Swaps in a minibinder against a Parvularcula DUF1330 protein

The target was a DUF1330 domain-containing protein from Parvularcula.

Target sequence: MTGFIDPDREAFRQFAKMEIEGPVHMLNLIKLRASAAYADGRKAKGAEAYAAYGEASAPFFQKNGGKIVWRGTPRFPLIGPSDETWDLGFVAGYPSKDHFLAMVKDEGYQAIVFHRQAAVETSRLHCFEAAKGAGVFG

Starting binder, 67 residues: GDEDSDEDIETIEFYLIARPFLAENGGEEIFSSDNPELFKLVRRAVKEGFSAEEFEEELEKLVERQQ

The predicted pose of the binder on its target:
């Protein structure tokens, strides 16, 4: 299971055109490299590189209204491909799709994304429109 | 979208071209915080409406100048 570190260009174009009302919840599933793949050859574990990304990106995340809605430690793929396993799971909330886009567009943010590139073996990022729970499935 | 949202989208599209191009062509450090030339190029590409091919040609020149 490789790739899926950055958005596909066509998928991003479709996402950009979507009208989403209200807050968005960005579901993250991350599989970390055992050893980080920094271009400058520095040595680190994937988890250490992702922590560096988390620390460096925090000002941009917070400036754009980002909050962690939920976080969990992945333990087992109970339903799904048995080889699709993850190391990190969380939901990042933003007040709107445009707040998310403003963070990603930011040159300062882009300048530290290399930590994420070095850390991540593969990932999933799914955009959800925030919804009220009804206490039942569906 | 409005004009600011459209510019953000176009900017991100050029980042999505640049990052894999630079990874494949030996220019990954160009995306670091110390390289204003990439961000100047992206801003110009948005302003002037570059095609993906035009942008990649400019990225090649940038890589050559940085090496």
């Amino acid at each position: 299971m490789t790739g899926f570190i950055d958005p596909d260009r066509e998928a991003f174009r479709q996402f950009a055109k979507m009208e989403i009302e209200g807050p968005v919840h960005m579901l993250n599933l991350i599989k970390l490299r055992a050893s980080a793949a920094y271009a400058d050859g520095r040595k680190a574990k994937g988890a250490e590189a992702y922590a560096a990304y988390g620390e460096a990106s925090a000002p941009f995340f917070q400036k754009n209204g980002g909050k962690i809605v939920w976080r969990g430690t992945p333990r087992f793929p109970l339903i799904g491909p048995s080889d699709e396993t993850w190391d990190l799971g969380f939901v990042a909330g933003y007040p709107s799709k445009d707040h998310f886009l403003a963070m990603v567009k930011d040159e300062g943010y882009q300048a530290i994304v290399f930590h994420r590139q070095a850390a991540v073996e593969t990932s999933r990022l799914h955009c959800f429109e925030a919804a009220k729970g009804a206490g039942v499935f569906g | 979208g409005d004009e600011d949202s459209d510019e953000d989208i176009e900017t991100i599209e050029f980042y999505l071209i640049a990052r894999p191009f630079l990874a494949e062509n030996g220019g990954e450090e160009i995306f670091s915080s110390d390289n204003p030339e990439l961000f100047k190029l992206v801003r110009r590409a948005v302003k002037e409406g570059f095609s993906a091919e035009e942008f990649e040609e400019e990225l090649e020149k940038l890589v050559e100048r940085q090496q």

All structures and binding effects described here were predicted by computation, not measured in a laboratory.

The first round made the binder swaps Ser5→Glu/Pro20→Ala/Ser32→Thr/Phe39→His. Ser5 had hydrogen-bonded to target Asp98, Pro20 had no lasting contact, Ser32 grazed Ala111, and Phe39 lay against Glu107 and Gln110. The predicted effect was positive, and this became the reference. Thr32 settled against target Ala39 and Asp40 with a backbone hydrogen bond to Arg42, while His39 met Glu107 and Ala111. Better loop anchoring may have outweighed placing Glu5 near the like-charged Asp98.

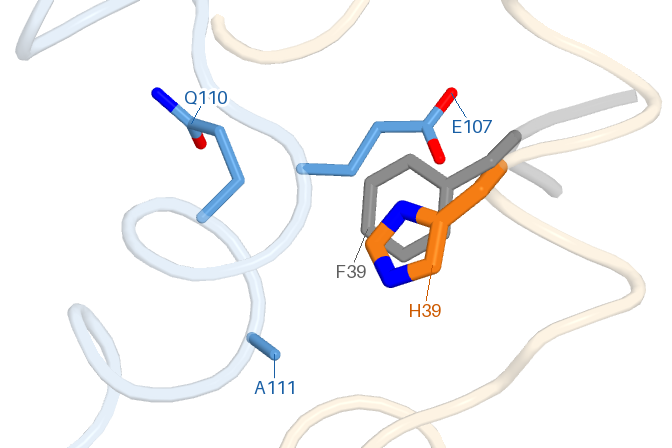
Phe39→His near target Glu107, Gln110 and Ala111, with the old side chain gray, the new orange and target residues blue. Each close-up shows one of several predicted models, with close polar atoms joined by dashes; a bond that most other predictions lack is treated as absent in the text.

Next came Leu16→Ala/Glu28→Lys/Ser33→Lys. In the binder's first helix, Leu16 had nestled among target Asp6, Pro7, Arg9 and Phe12, while the two loop residues only skimmed the surface. The modelled interface deteriorated sharply. Ala16 made no lasting contact, and binder Arg19 lost its salt bridge to target Asp6. Alanine was probably too short to fill leucine's place.

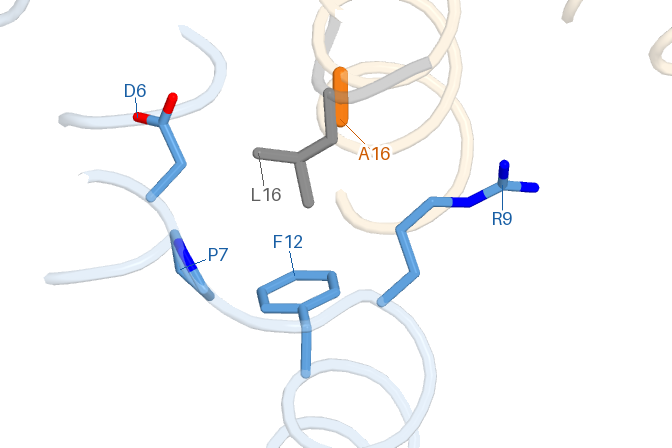
Leu16→Ala with target Asp6, Pro7, Arg9 and Phe12.

Round three tried Asp8→Thr/Phe31→Leu/Asp34→Gly/Ala45→Gly. Asp8 had paired with target Lys105, Phe31 brushed Ala111 and Phe114, Asp34 rested on Ala111, and Ala45, in the second helix, stayed off the target. These swaps were expected to reduce affinity greatly. The binder shifted, Thr8 lost contact, and Ile12 left target Val104. The glycines may have loosened the fold.

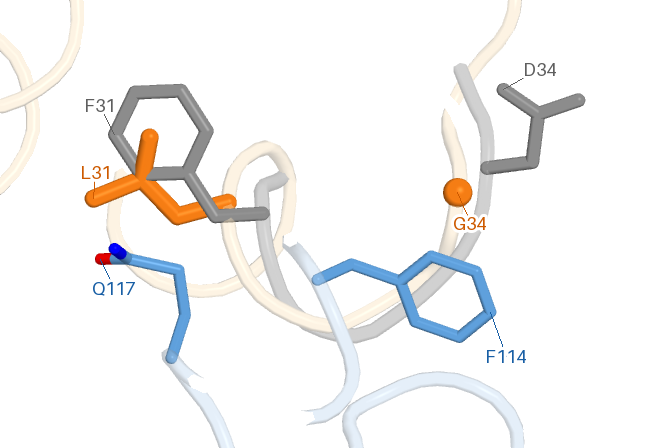
Phe31→Leu/Asp34→Gly near target Phe114 and Gln117, with the old binder laid onto the new pose.

In Glu5→Pro/Glu13→Lys/Leu16→Ala/His39→Asn, Glu5 had sat near target Asp98, Glu13 bridged to Arg9 and Arg13, Leu16 filled its site by Phe12, and His39 touched Glu107 and Ala111. The predicted effect was strongly negative, and no binding mode could be assigned reliably. Lysine facing arginines, together with the shortened residue 16, was a plausible cause.

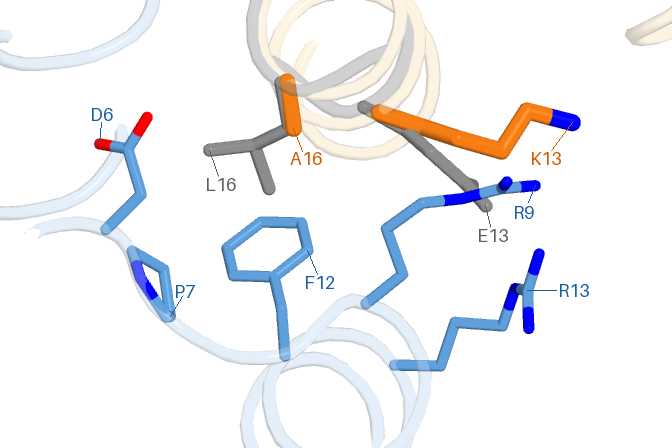
Leu16→Ala/Glu13→Lys laid onto the reference pose, with target Asp6, Pro7, Arg9, Phe12 and Arg13.

The fifth round was Glu5→Leu/Asp8→Tyr/Ile17→Lys/Glu29→Lys. Glu5 and Asp8 had faced target Asp98 and Lys105 respectively, Ile17 leaned on Arg9, and Glu29 skimmed Ala39. The modelled interface deteriorated badly. Tyr8 spread over target Leu101, Ala102 and Lys105, but Lys17 put a positive charge beside Arg9. Removing acids and adding lysines probably suited this basic surface poorly.

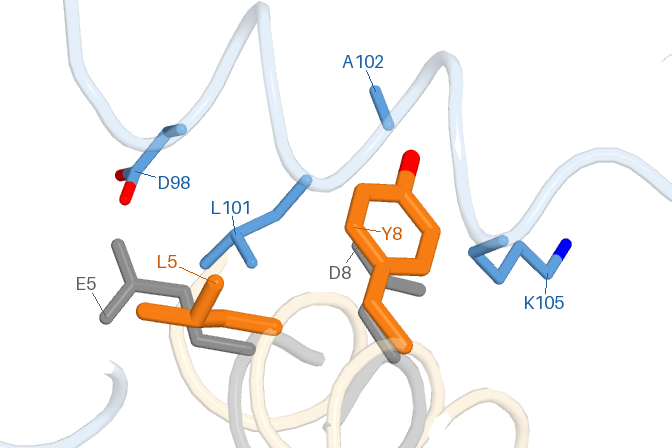
Asp8→Tyr/Glu5→Leu with target Asp98, Leu101, Ala102 and Lys105.

Asp8→Gly/Ile9→Thr/Leu16→Lys/Arg43→Asn replaced the salt-bridge partners of target Lys105 and Glu107 (Asp8 and Arg43) and two hydrophobic neighbours of Phe12 (Ile9 and Leu16). A large reduction in affinity was expected. Both bridges disappeared, and Lys16 hydrogen-bonded to the backbone of target Pro7 but no longer covered Phe12. That bond seemed poor compensation for the lost packing and charge pairing.

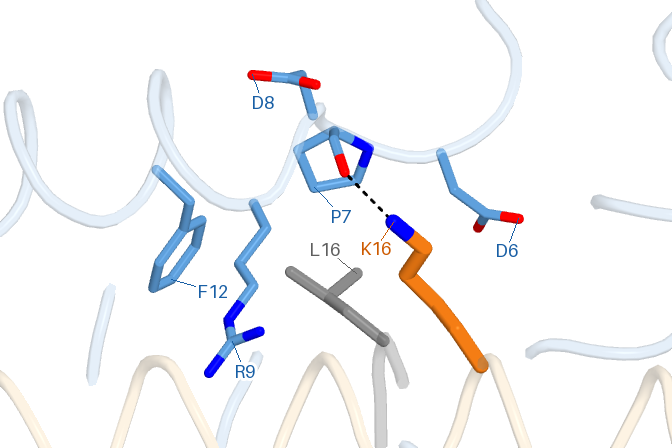
Leu16→Lys with target Asp6, Pro7, Asp8, Arg9 and Phe12.

Round seven combined Ile12→Gln/Glu13→Lys/Arg19→Lys/Asp34→Glu. Ile12 had sat among target Phe12, Leu101, Val104 and Lys105, with Glu13 at the arginines and Asp34 on Ala111. Arg19 had bridged to target Asp6, hydrogen-bonded to Gln110 and lain along Val113 and Gln117. The predicted effect was severely negative, leaving the binder's placement uncertain. A polar amide in a hydrophobic site and the charge reversal at 13 were both suspects.

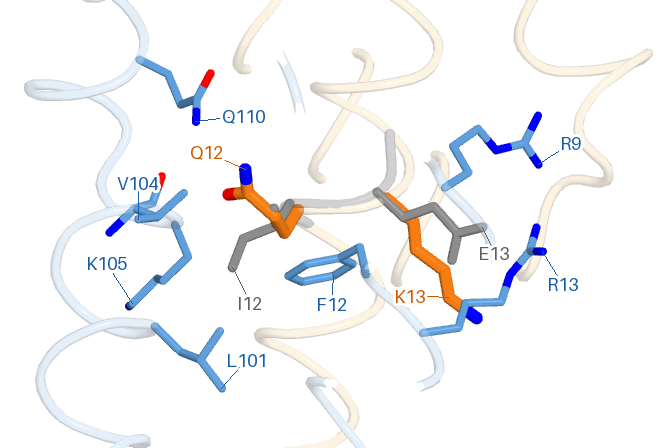
Ile12→Gln/Glu13→Lys laid onto the reference pose, with target Arg9, Phe12, Arg13, Leu101, Val104 and Lys105.

With Asp8→Glu/Ile9→Met/Tyr15→Asp, the residues exchanged had contacted target Lys105, Phe12 with Ala16, and Gln110, respectively. The modelled interface deteriorated so far that no dependable arrangement emerged. The first two swaps were chemically mild, which cast suspicion on trading the Tyr15 ring for a short acid, though there were no contacts to confirm it.

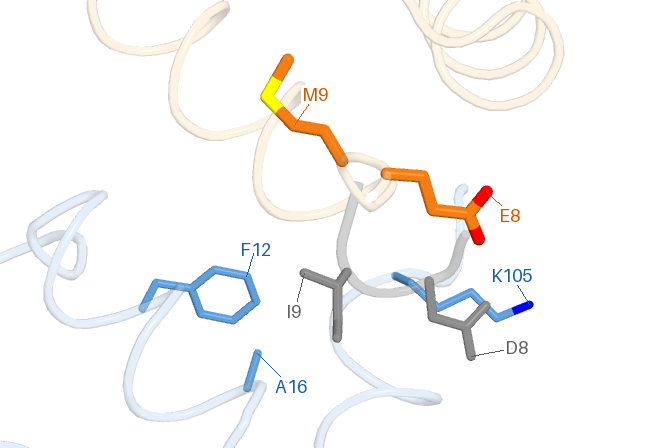
Ile9→Met/Asp8→Glu laid onto the reference pose, with target Phe12, Ala16 and Lys105.

Asp8→Thr/Glu29→Lys/Phe31→Leu/Asp34→Gly again altered the partner of target Lys105, along with loop residues near Ala39, Phe114 and Ala111. The predicted effect was neutral, and the reference stayed. Thr8 lay against target Leu101 and Lys105, and Lys29 against Ala39. The three swaps shared with round three could therefore be tolerated, suggesting that Gly45 had done the damage there, unless Lys29 compensated here.

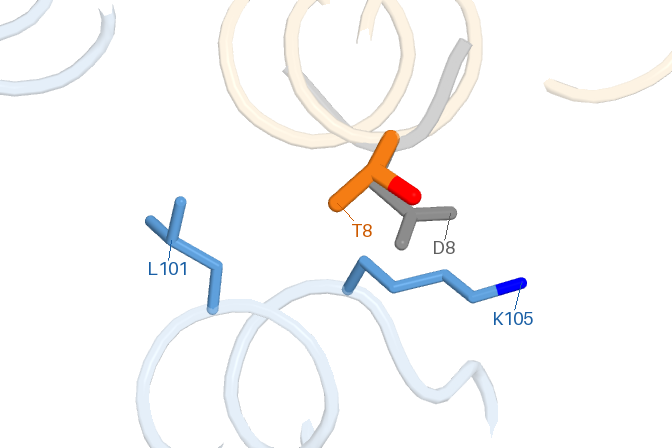
Asp8→Thr with target Leu101 and Lys105.

The tenth round, Leu16→Trp/Arg19→Gln/Phe31→Asn, changed the leucine beside target Phe12, the arginine spanning Asp6 and Gln110, and a light contact with Ala111 and Phe114. It was expected to reduce affinity substantially. Trp16 reached target Val104, but Gln19 only rested on Asp6, and binder Thr32 lost its anchoring. Extra bulk apparently could not replace arginine's charge and reach.

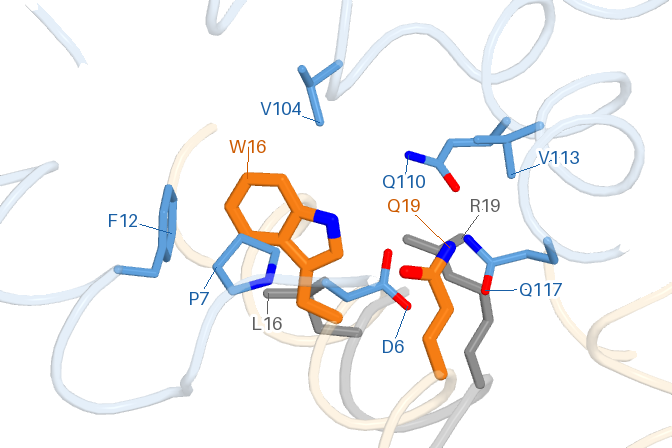
Leu16→Trp/Arg19→Gln with target Asp6, Pro7, Phe12, Val104, Gln110, Val113 and Gln117.

Arg19→Lys/Glu28→Trp/Glu29→Ala revisited that arginine, together with two acids that grazed target Ala39. The predicted effect was negative. Trp28 rested on Ala39, and Lys19 kept the bridge to target Asp6 but lost Gln110 and Val113. Charge alone seemed insufficient, probably because arginine's broad guanidinium group can serve several partners at once.

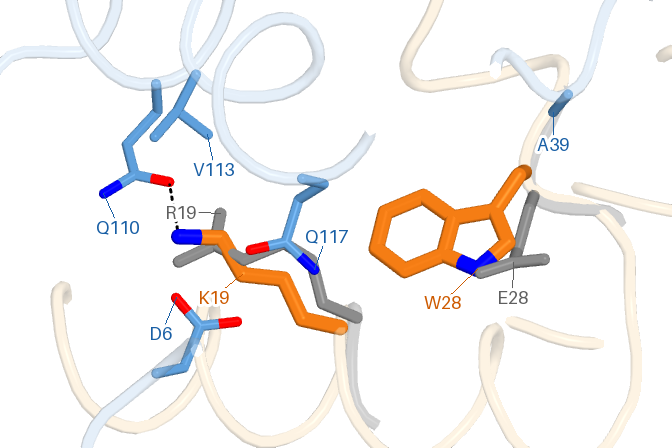
Arg19→Lys/Glu28→Trp with target Asp6, Ala39, Gln110, Val113 and Gln117.

In Glu13→Gln/Ile17→Gly/Thr32→Tyr, Glu13 had paired with target Arg9 and Arg13, Ile17 covered Arg9, and Thr32 held the loop around Asp40. The modelled interface deteriorated. Tyr32 found a broad patch including target Tyr38 and Gln117, but Gln13 formed no salt bridges and Gly17 scarcely reached Arg9. The losses on the helix likely outweighed the new loop contacts.

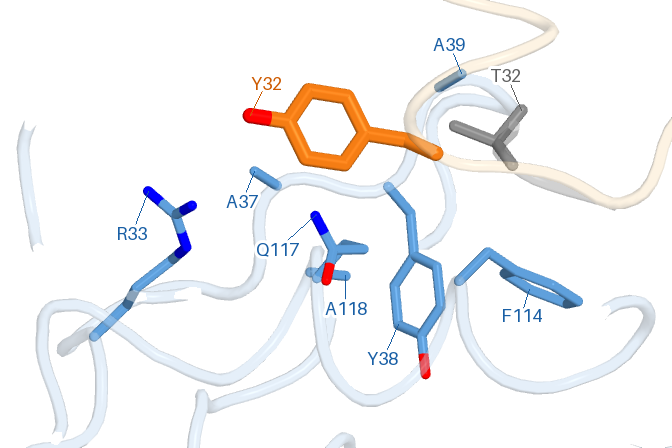
Thr32→Tyr near target Ala37, Tyr38, Ala39, Gln117 and Ala118, with the old binder laid onto the new pose.

Glu13→Trp/Tyr15→Gln/Arg19→Tyr/Asp34→Phe followed. Glu13 had engaged the target arginines, Tyr15 and Arg19 shared Gln110, and Asp34 touched Ala111. The predicted effect was heavily negative. The binder moved, Trp13 lay on target Arg9, residues 15 and 19 made only glancing contact, and Phe34 found no partner. The aromatic rings seemed unable to stand in for the charge pairs.

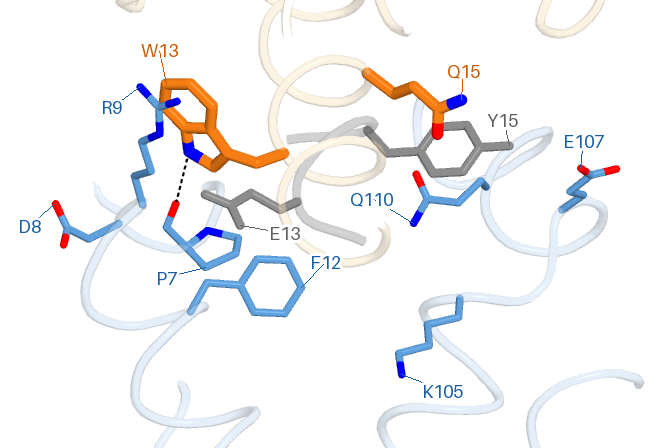
Glu13→Trp/Tyr15→Gln with target Pro7, Arg9, Phe12 and Gln110.

Round fourteen, Asp8→Gln/Glu13→Trp/Ile17→Met, exchanged the acids paired with target Lys105, Arg9 and Arg13, and the isoleucine on Arg9. Affinity was expected to fall steeply. Trp13 again lay on Arg9, while Gln8 and Met17 hardly met the target. Since the acid at 8 had been dispensable in round nine, losing Glu13 was the likelier problem.

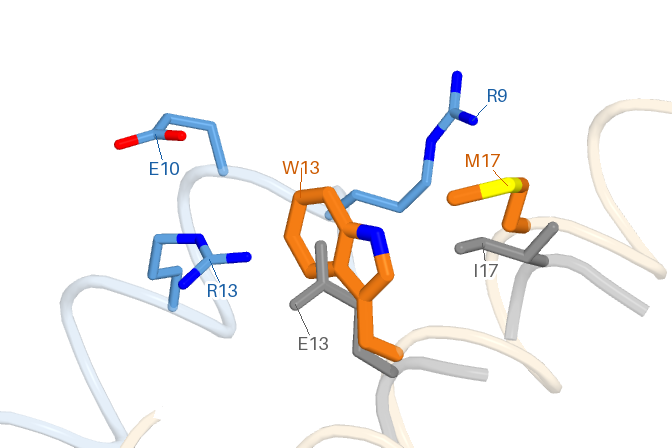
Glu13→Trp/Ile17→Met with target Arg9, Glu10 and Arg13.

Phe31→Val/Thr32→Ser/Asp34→Asn/His39→Phe addressed the binder's loop and second helix, where Thr32 had held target Ala39, Asp40 and Arg42, and the others lay near Ala111. The predicted effect was negative. Asn34 and Phe39 kept their predecessors' contacts, whereas Ser32 traded its anchoring for target Phe114. This hinted that threonine had contributed in the first round.

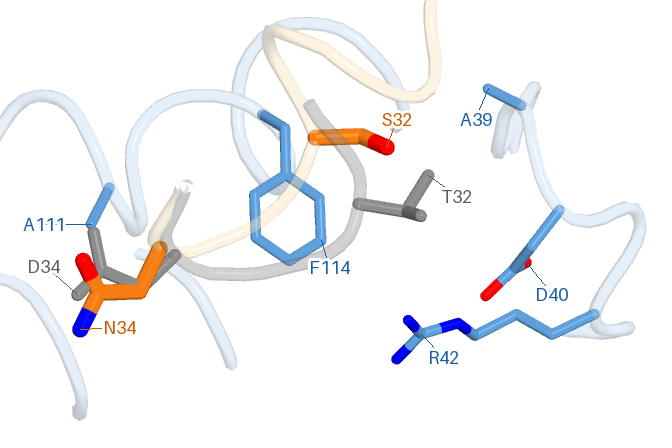
Thr32→Ser/Asp34→Asn with target Ala39, Asp40, Arg42, Ala111 and Phe114.

Ile12→Tyr/Tyr15→Leu/Ile17→Phe changed the binder's contacts with the target's Phe12–Val104 patch, Gln110 and Arg9, respectively. The modelled interface deteriorated drastically, and no trustworthy docking remained. Tyrosine may have been too large for the site at 12, although the other swaps could also have contributed.

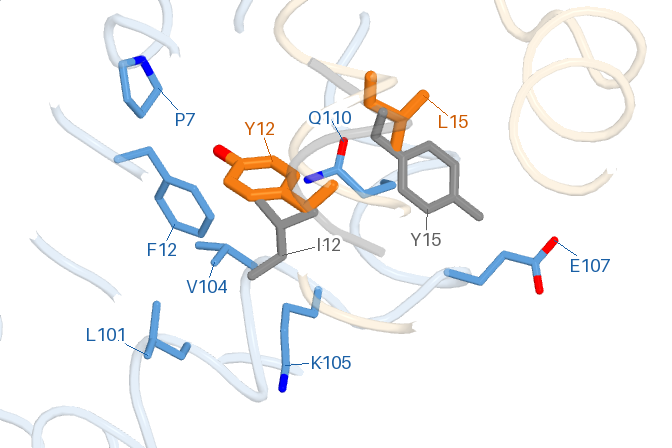
Ile12→Tyr/Tyr15→Leu with target Phe12, Leu101, Val104, Lys105 and Gln110.

In round seventeen, Asp6→Glu/Asp8→Thr/Pro36→Glu, only Asp8 had held a lasting contact, with target Lys105. The swaps were expected to enhance affinity, and this design became the reference. Glu6 formed salt bridges with target Arg13 and Lys17, and binder Ile9 settled against both. Thr8 stayed on Lys105, while Glu36 came near the like-charged Glu107. Glutamate's extra reach at 6 was the most plausible source of the gain.

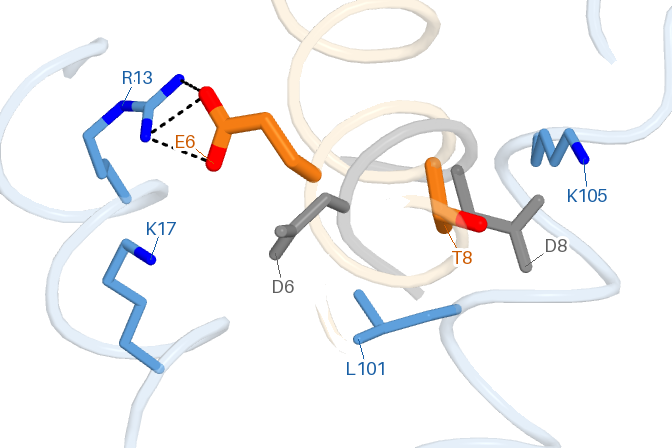
Asp8→Thr/Asp6→Glu with target Arg13, Lys17, Leu101 and Lys105.

Glu5→Asn/Glu6→Leu/Ile12→Leu/Phe31→Met was then built on that design. Glu5 had skimmed target Ala16 and Lys17, Glu6 held the new bridges, Ile12 filled its hydrophobic site, and Phe31 brushed Ala111 and Phe114. The predicted effect was strongly negative. Leu6 lost contact, and Leu12 no longer reached target Leu101, so both charge and side-chain shape may have mattered.

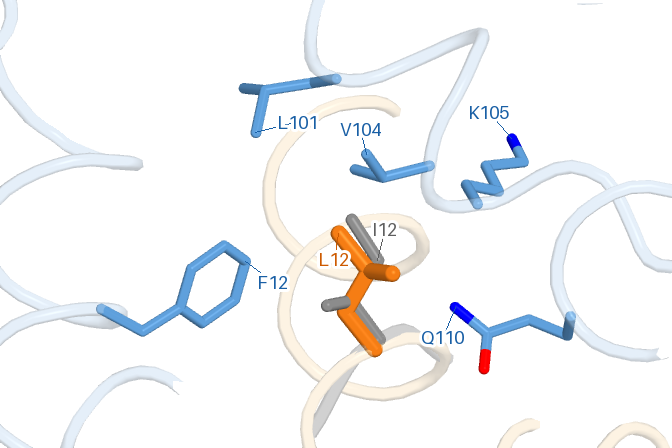
Ile12→Leu with target Phe12, Leu101, Val104 and Lys105.

Glu10→Ala/Glu13→Tyr/Asp34→Leu removed an acid that grazed target Arg13, another that bridged to it and touched Phe12, and a third on Ala111. The modelled interface deteriorated markedly. Tyr13 lay against the target arginines, Ala10 and Leu34 had no steady partners, and binder Glu6 lost its bridges. The acids along the helix appeared to work together.

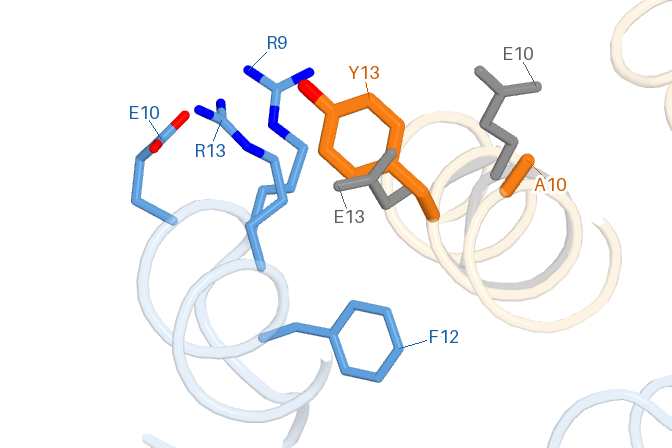
Glu13→Tyr/Glu10→Ala with target Arg9, Phe12 and Arg13.

The best design came from round seventeen and carried Ser5→Glu/Asp6→Glu/Asp8→Thr/Pro20→Ala/Ser32→Thr/Pro36→Glu/Phe39→His. Its interface was modelled with confidence, and it was expected to bind more tightly than the start.

Final binder: GDEDEEETIETIEFYLIARAFLAENGGEEIFTSDNEELHKLVRRAVKEGFSAEEFEEELEKLVERQQ

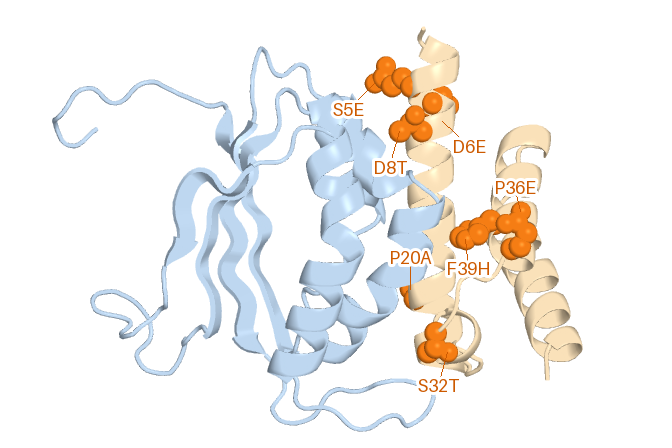
The final complex, with the target pale blue, the binder pale orange and side chains that differ from the start as orange spheres.

Although no swap was tested alone, the predictions favored a binder whose first helix carried most of the interface. They favored branched aliphatic side chains at Ile12 and Leu16 around target Phe12, flanked by Ile9 and Ile17, with Tyr15 against Gln110. Glutamates at 6 and 13 suited the target's Arg13 and Lys17, and arginine at 19 linked its Asp6 and Gln110. Binder Thr32 by target Asp40, and His39 and Arg43 by Glu107, provided support, while position 8 accepted aspartate or threonine.

The predictions argued against shrinking, enlarging or adding polar groups to binder positions 12 and 16, replacing Glu13 or Arg19, placing lysines opposite the target's arginines, and probably putting glycine within the helices.